# Editing a minibinder against rebeccamycin O-methyltransferase

The starting design was a 65-residue minibinder of four helices, which laid its long second helix across a bacterial rebeccamycin O-methyltransferase. Nothing was tested at the bench: all structures and effects on binding here are computed predictions.

Target sequence: MKLNPFEKKLVQHPLRFWLQNHVEARLLTSMMPKPMPSCERALEIGCGFGNGIQLIREHFGAGHITVIDIDTEMVAAAQSRWQARPQGIKGLSFSVADATRLPFADSQFDIVFDFAVFHHIPDWQTAIKEVERVIKPNGYFVVEDLYRAAICNPLSRRLFEHPQQHRFNHSELLTVMRKTGFKIVCDRNVFNLAGMVLAQKVSG

Starting design: MIEILAAVVDNASDDDDRIEDTLFAMALFSREADREGEGREPVFELVARFLRKHLPEVYRAIFGS

This is the structural model for those sequences.
């Protein structure tokens, strides 16, 4: 079926919504301890258009959600979309920020989320260090991301000698998380193309 | 990216863990398709085919009746 761009967006929205709120949300929450610990203050790194806020609020029960993106236009769009809702941006904070230099003090968040953003960050290891810094003791880092095998472009590899050096696989991700100070609570490697990780900040 | 996902979808089994893994991969590929400026249509076509075959009740709930 051929639809104009506006009609395509309307038809495809229920499927994207289902994937986020029934597939991603179910799998990510299933990694959490039972009963689920407090997730009152949450941070999302790389918010895009702000779609992840609903997952965090409704499925993790966050009372306050801070979202960042390095792209000024993405943050403005996300804020505008949420301002248009009946409750507005109550309990939400939007900021333009670089994940390798988070504009937050140490130990501010109960939980931090990566929804397929870290594979876009060249210095992702420094970003993980910053995440560890801003998470409260015993707080959680929830990761879902795409791995090198899923996103490597054969043309890109030929033109940019080592594009995969800025990308990671499951083992590399876990190794860096452990070196940074996280304990891996739960992980799942999906066909070496994607994965999920629940990491907990070691309090000492 | 779409060719890798198509291979995953076409080789999926009815095993519950493989269905979950395939759905998760599709969810993340759909996020990435938006970022690359490509339309989500090729990814959503694969998702629709997968749901029709392996989870027909979910397919009907989303697309039809």
């Amino acid at each position: 079926m051929k639809l104009n761009p506006f009609e395509k967006k309307l038809v495809q929205h229920p499927l994207r919504f289902w994937l986020q709120n029934h597939v991603e949300a179910r799998l990510l929450t299933s990694m959490m301890p039972k009963p689920m610990p407090s997730c009152e203050r949450a941070l999302e790194i790389g918010c895009g258009f702000g779609n992840g806020i609903q997952l965090i609020r409704e499925h993790f029960g966050a009372g306050h959600i801070t979202v960042i993106d390095i792209d000024t236009e993405m943050v403005a769009a996300a804020q505008s979309r949420w301002q248009a809702r009946p409750q507005g941006i109550k309990g939400l904070s939007f900021s333009v920020a670089d994940a390798t230099r988070l504009p937050f003090a140490d130990s501010q968040f109960d939980i931090v989320f990566d929804f397929a953003v870290f594979h876009h960050i060249p210095d992702w290891q420094t970003a993980i260090k910053e995440v560890e810094r801003v998470i409260k003791p015993n707080g959680y880092f929830v990761v879902e991301d795409l791995y090198r095998a899923a996103i490597c472009n054969p043309l890109s590899r030929r033109l940019f000698e080592h594009p995969q050096q800025h990308r990671f696989n499951h083992s590399e991700l876990l190794t860096v998380m452990r070196k940074t100070g996280f304990k891996i609570v739960c992980d799942r490697n999906v066909f070496n193309l994607a994965g999920m990780v629940l990491a907990q900040k070691v309090s000492g | 990216m779409i060719e890798i996902l198509a291979a995953v979808v076409d080789n999926a089994s009815d095993d519950d863990d493989r269905i979950e893994d395939t759905l998760f991969a599709m969810a993340l590929f759909s996020r990435e398709a938006d970022r690359e400026g490509e339309g989500r249509e090729p990814v959503f076509e694969l998702v629709a085919r997968f749901l029709r075959k392996h989870l027909p009740e979910v397919y009907r709930a989303i697309f039809g009746s």

Near the beginning of helix 2, binder E20 formed salt bridges with target R26 and R188, and binder D21 also paired with that R188. In the middle, binder F24 and L28 nestled against the target's strands, while farther along binder R31, E32 and R35 met polar side chains. Helix 1 rested on target A150, F191 and L193, and helices 3 and 4 covered target L15 and W18.

Each variant was compared with the baseline, the best design up to that point. Edited positions are always the binder's.

## L to N at position 23, F to N at position 63

Asparagine at both positions was predicted to be severely damaging. Binder L23 had lain against target W18 and V23, and binder F63 against target L15. The variant could not be placed reliably, plausibly because polar amides make poor partners for this greasy surface.

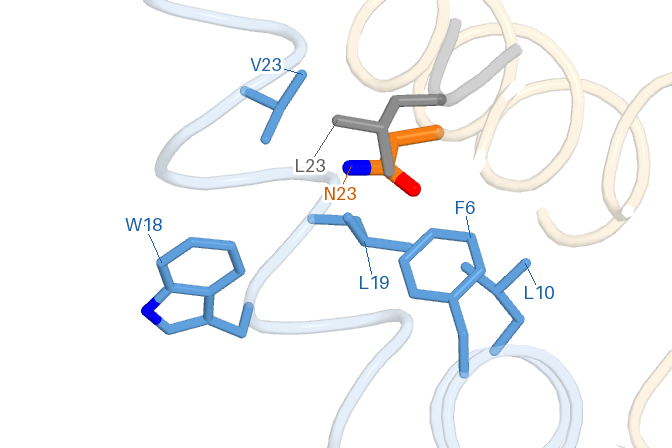
L to N at position 23 near target W18, L19 and V23, with the old side chain gray, the new one orange and target residues blue. The close-ups each come from a single predicted structure, whose polar contacts are dashed; only those that persist from model to model count as bonds in the text.

## E to I at position 20, A to L at position 27

These edits were predicted to be strongly damaging. Binder I20 touched target L27 but gave up the salt bridges to target R26 and R188. The leucine replacing binder A27 kept contact with target E24 and lost target L19. Lost charge pairing, added bulk or both could have been responsible.

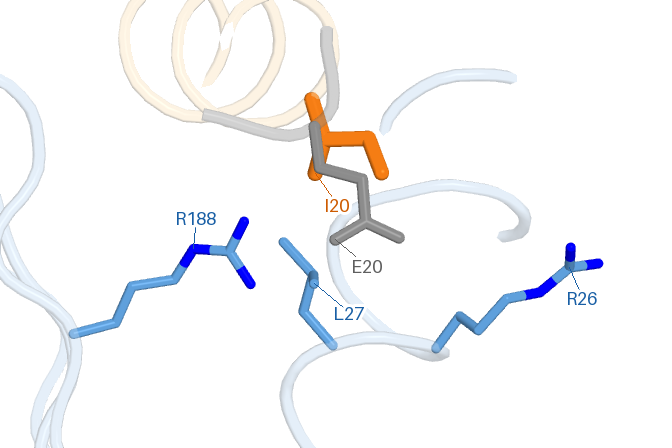
E to I at position 20, beside target R26, L27 and R188.

## E to D at position 32, L to Y at position 51

Aspartate with tyrosine was predicted to be severely damaging, and no dependable binding arrangement emerged. Binder E32 had hydrogen-bonded to target H119 and H120, which a shorter acid might not reach. Binder L51 had leaned on target W18, where tyrosine might fit poorly.

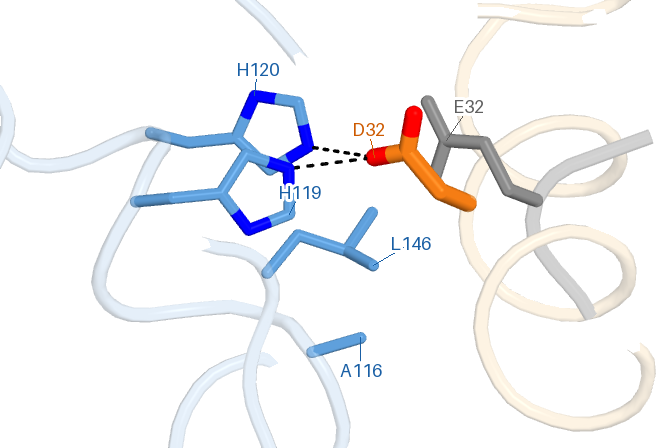
E to D at position 32, with target H119, H120 and L146.

## L to A at position 23, A to F at position 25

Shrinking one side chain and enlarging the other was predicted to be damaging. Binder A23 retained target V23 but no longer reached target W18. Binder A25 had only grazed target V190, whereas phenylalanine reached target L146, A150 and L193. Binder F29 meanwhile lost target L146, so the new ring may have competed with its neighbor.

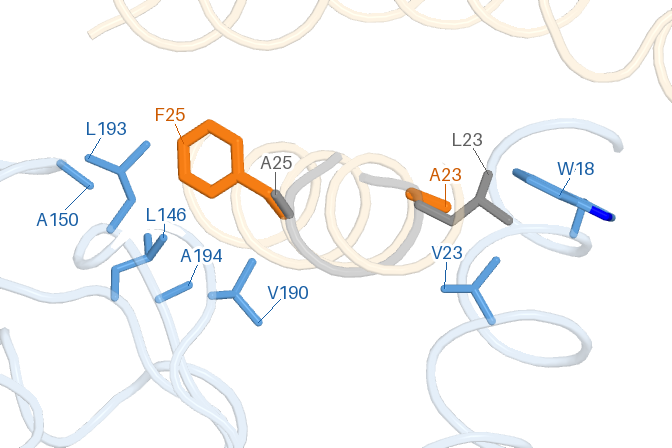
L to A at position 23 and A to F at position 25, among target W18, V23, L146, A150 and L193.

## F to A at position 24, R to S at position 35

Shortening both side chains came out as damaging in the prediction. Binder F24 had filled a site lined by target L27, E144, V190, A194, G195 and M196, of which alanine kept only V190. Serine lost the arginine's hydrogen bond to target H120 and found no lasting partner. Either loss could have contributed.

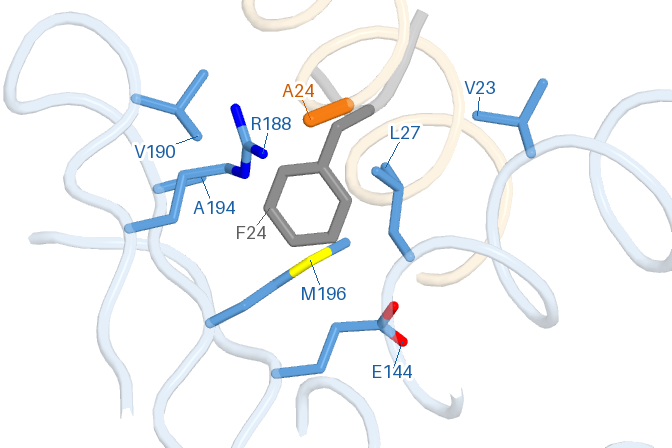
F to A at position 24, surrounded by target L27, E144, V190, A194 and M196.

## L to R at position 28, L to Y at position 51

This combination was predicted to be severely damaging, leaving the binder's placement uncertain. Binder L28 had fitted against target E144, D145 and L146, and arginine may have been too large there despite the nearby acids. However, the tyrosine replacing binder L51, beside target W18, had now appeared in two variants that could not be placed, so it was equally suspect.

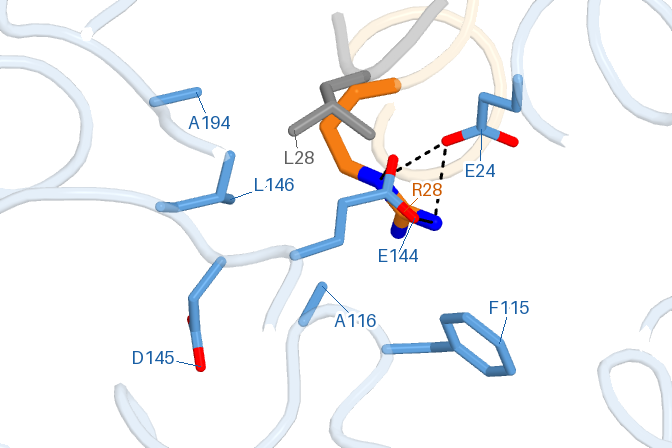
L to R at position 28, near target E144, D145 and L146.

## M to G at position 1, V to E at position 8

Glycine and glutamate were predicted to be tolerated, without a gain, so the starting design remained the baseline. Binder residue 1 only brushed the region of target A150 in either form, and binder E8 rested on target F191 as valine had. This edge of the interface seemed permissive.

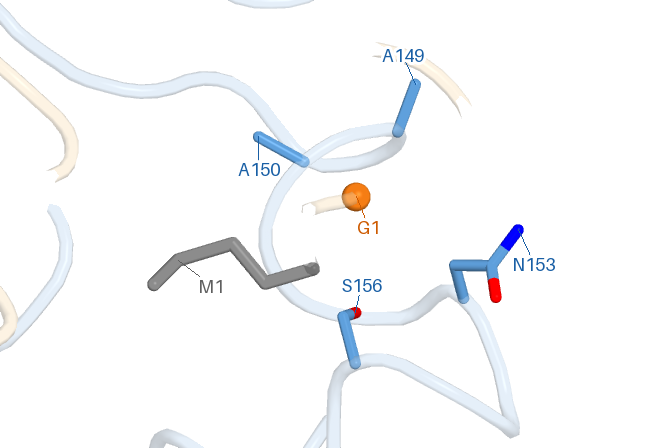
M to G at position 1, near target A149, A150 and N153.

## M to F at position 1, D to K at position 21

The pair was predicted to be severely damaging, and the complex could not be modelled with confidence. Binder M1 had hardly met the target, but binder D21 had paired with target R188 and lain against V190 and F191. The charge reversal seemed the likelier cause, since lysine would face a positive arginine.

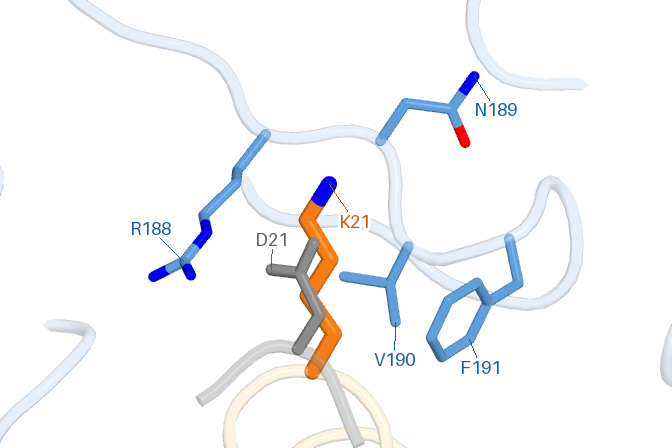
D to K at position 21, beside target R188, V190 and F191.

## D to E at position 34, G to S at position 39

These edits were predicted to be advantageous, and both entered the baseline. Binder D34 had lacked a regular partner, but glutamate, one methylene longer, lay against target F49 and hydrogen-bonded to target N51. Neighboring binder R35 gained a salt bridge to target D69 and contact with target M74.

Binder residue 39 made no persistent contact before or after. The contacts therefore pointed to glutamate's reach, although serine may have helped by restraining the loop.

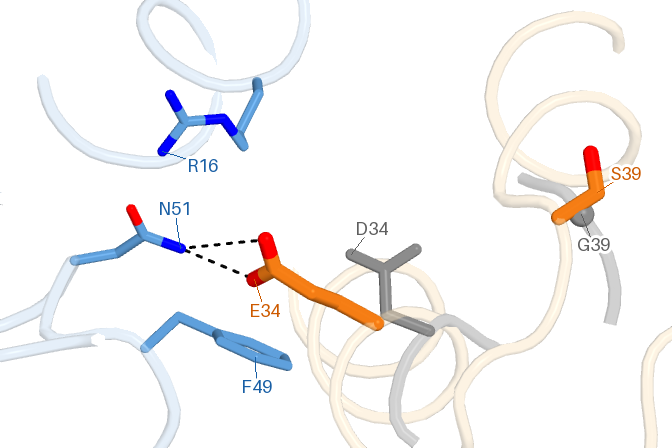
D to E at position 34 and G to S at position 39, with target R16, F49 and N51.

## I to T at position 4, E to R at position 36

Both edits were predicted to be tolerated, but they brought no gain and were not kept. Binder T4 touched target L193 just as isoleucine had. Binder residue 36 exchanged a glancing contact with target H120 for one with I151, so little changed at the interface.

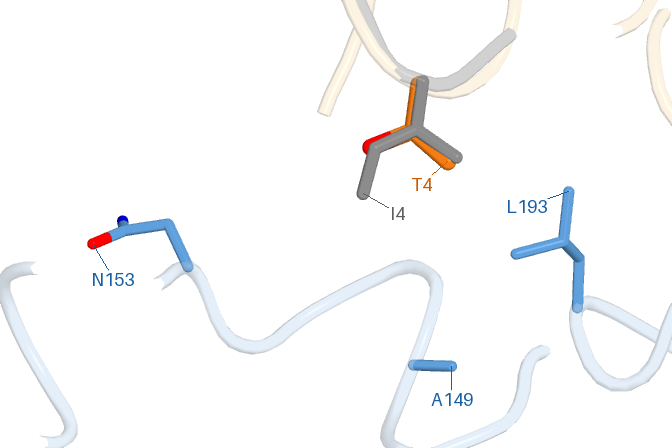
I to T at position 4, near target A149, N153 and L193.

## R to K at position 35, E to D at position 41

Although they preserved charge, these edits were predicted to be damaging. Binder K35 left the arginine's partners, target D69, M74 and H120, for a salt bridge with target E44 and hydrogen bonds to the backbone of G46 and F115. Binder D41 lost glutamate's salt bridge to target K8. Length and shape apparently mattered at one or both positions.

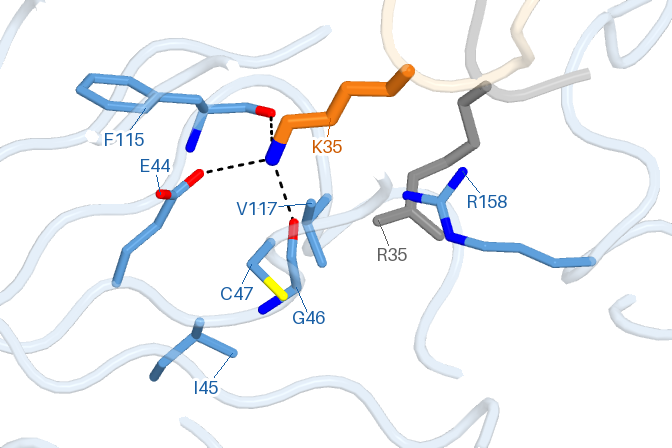
R to K at position 35, among target E44, G46, F115 and V117.

## R to T at position 18, R to T at position 40

The two threonines were predicted to be advantageous and joined the baseline. Binder R40 had sat close to target R16, and threonine, with no regular contact, removed that likely repulsion. Binder T18 only skimmed target F191, where arginine had rested. Relief of charge crowding was a plausible but incomplete explanation, since binder R31 now lay near target R16.

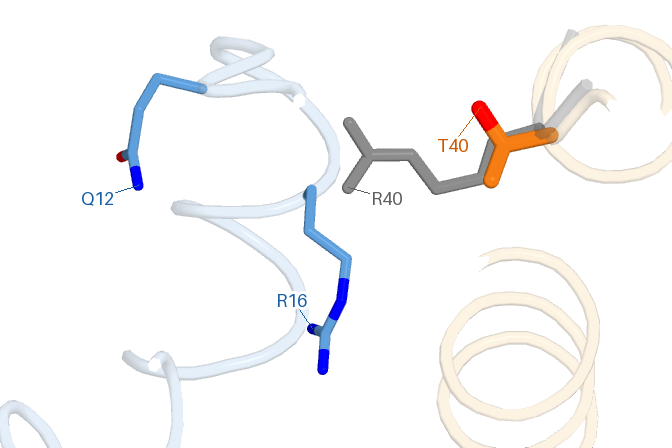
R to T at position 40, near target Q12 and R16.

## A to L at position 27, F to L at position 29

Leucine at both sites was predicted to be strongly damaging. Binder L29 kept target L146 but lost A150. Binder L27 touched target L19 and E24 as alanine had, yet binder F24 lost target A194 and binder R31 no longer rested on target E24 or F115. The extra bulk may have nudged the helix out of position.

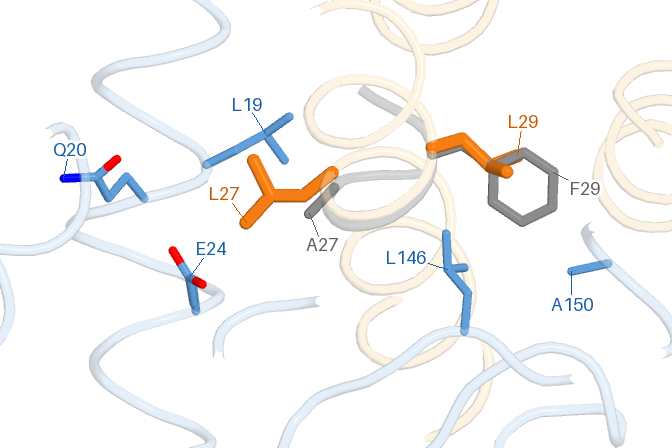
A to L at position 27 and F to L at position 29, with target L19, E24, L146 and A150.

## A to L at position 27, R to Y at position 35

In the prediction, this variant was damaging. Binder Y35 stayed against target H120 but surrendered the salt bridge to target D69 and the hydrogen bond to the backbone of G46. Binder L27 added contact with target Q20 while binder R31 lost its hydrogen bond there, again suggesting crowding.

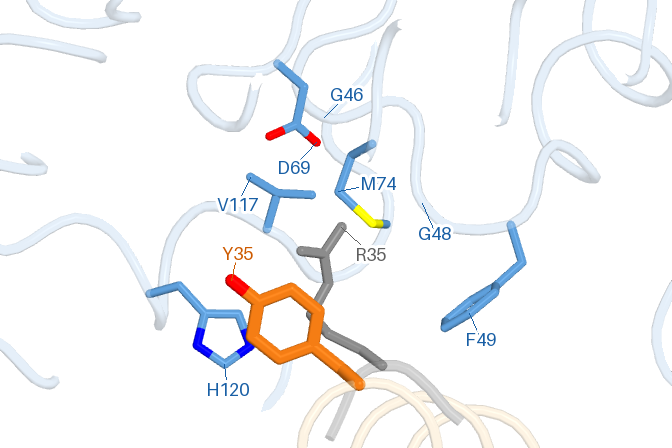
R to Y at position 35, among target G46, D69, M74 and H120.

## A to F at position 25, A to L at position 27

Enlarging both alanines was predicted to be strongly damaging. Binder F25 spread over target L146, A150, L193 and A194, while binder L27 kept alanine's partners. Binder F24 lost target A194 and binder F29 lost target A150, so the added contacts appeared to come at the expense of established ones.

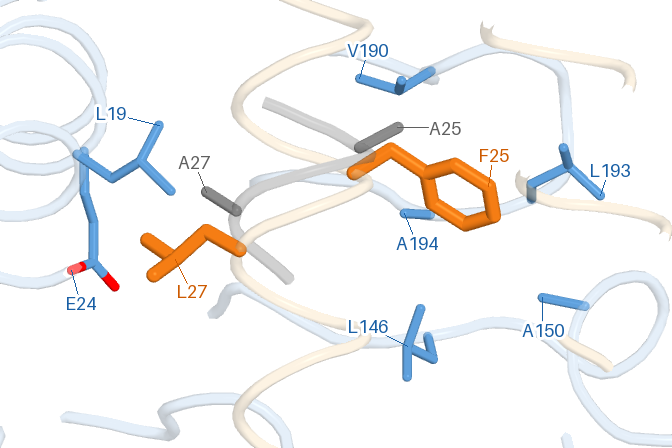
A to F at position 25 and A to L at position 27, with target L19, E24, L146, A150, L193 and A194.

## E to I at position 20, L to M at position 28

This pairing was predicted to be tolerated, leaving the baseline unchanged. Binder M28 kept target E144 and L146 and traded D145 for E24 and A194. Binder I20 again lost its salt bridges, though binder D17 formed one with target R188, perhaps compensating. That made leucine at position 27 the likelier culprit in the earlier variant carrying I20.

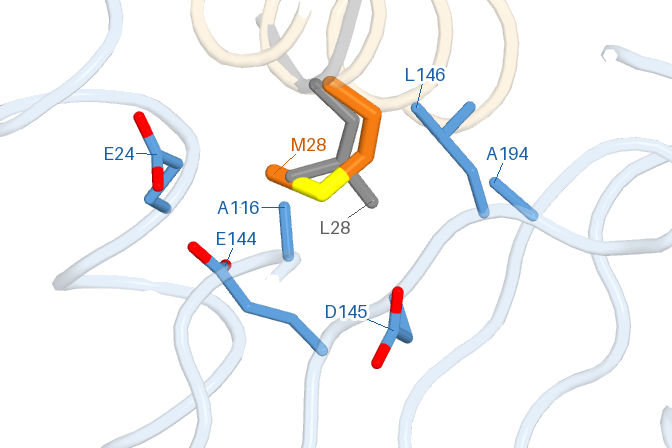
L to M at position 28, among target E24, E144, L146 and A194.

## L to M at position 28, S to L at position 30

Methionine with leucine was also predicted to be tolerated, and was not carried forward. Binder M28 made the same contacts as in the previous variant. Binder L30 settled against target R16, which serine had only brushed, while binder F63 lost target L15. The small gains and losses may have cancelled.

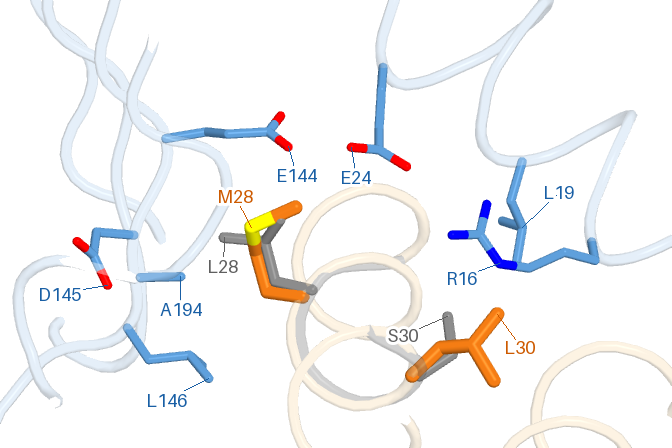
L to M at position 28 and S to L at position 30, with target R16, E24, E144 and L146.

## L to H at position 28, R to Q at position 35

Together, histidine and glutamine were predicted to be strongly damaging. Binder H28 kept leucine's partners and added hydrogen bonds to target E144 and the backbone of L146, which may not have repaid the cost of burying a polar ring. Binder Q35 bonded to the backbone of target A116 but lost target G46, D69, M74 and H120. Either edit could have been responsible.

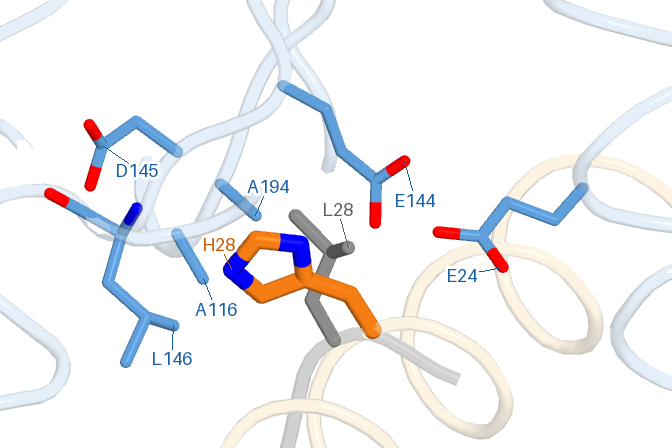
L to H at position 28, among target A116, E144, D145 and L146.

## The final design and what the target favors

The best design carried D to E at position 34, G to S at position 39, and R to T at positions 18 and 40. Together these were predicted to be strongly advantageous over the start.

Final design: MIEILAAVVDNASDDDDTIEDTLFAMALFSREAEREGESTEPVFELVARFLRKHLPEVYRAIFGS

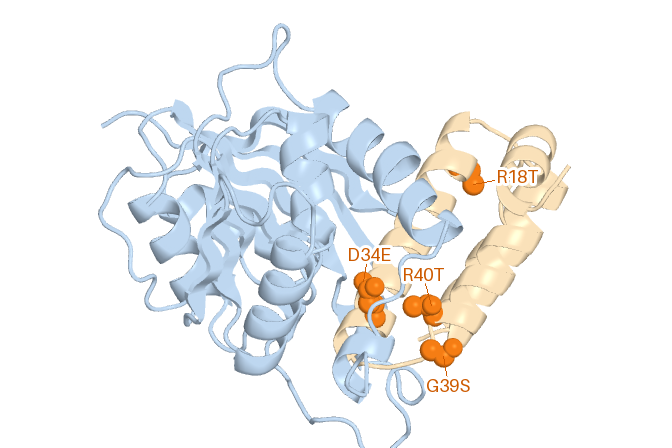
The final complex, with the target pale blue, the binder pale orange and the side chains that differ from the start as orange spheres.

Because edits came in pairs, lessons about single positions remain inferences. The predictions favor a nonpolar center on helix 2: leucine at 23 against target W18, phenylalanines at 24 and 29, and leucine or methionine at 28. Binder L51 and F63 extend that cover over target W18 and L15. Small residues are favored at 25 and 27, since every variant that enlarged either was predicted to be damaging.

Around this center, the predictions favor polar side chains of matching charge and reach: aspartate at 21 for target R188, glutamate at 32 for target H119 and H120, glutamate at 34 for target N51, and arginine at 35 for target D69. Binder positions 1, 4, 8, 20, 30 and 36 appear more forgiving. The predictions disfavor polar residues in the nonpolar center, and positive charge at 21 or 40, where it would face the target's arginines.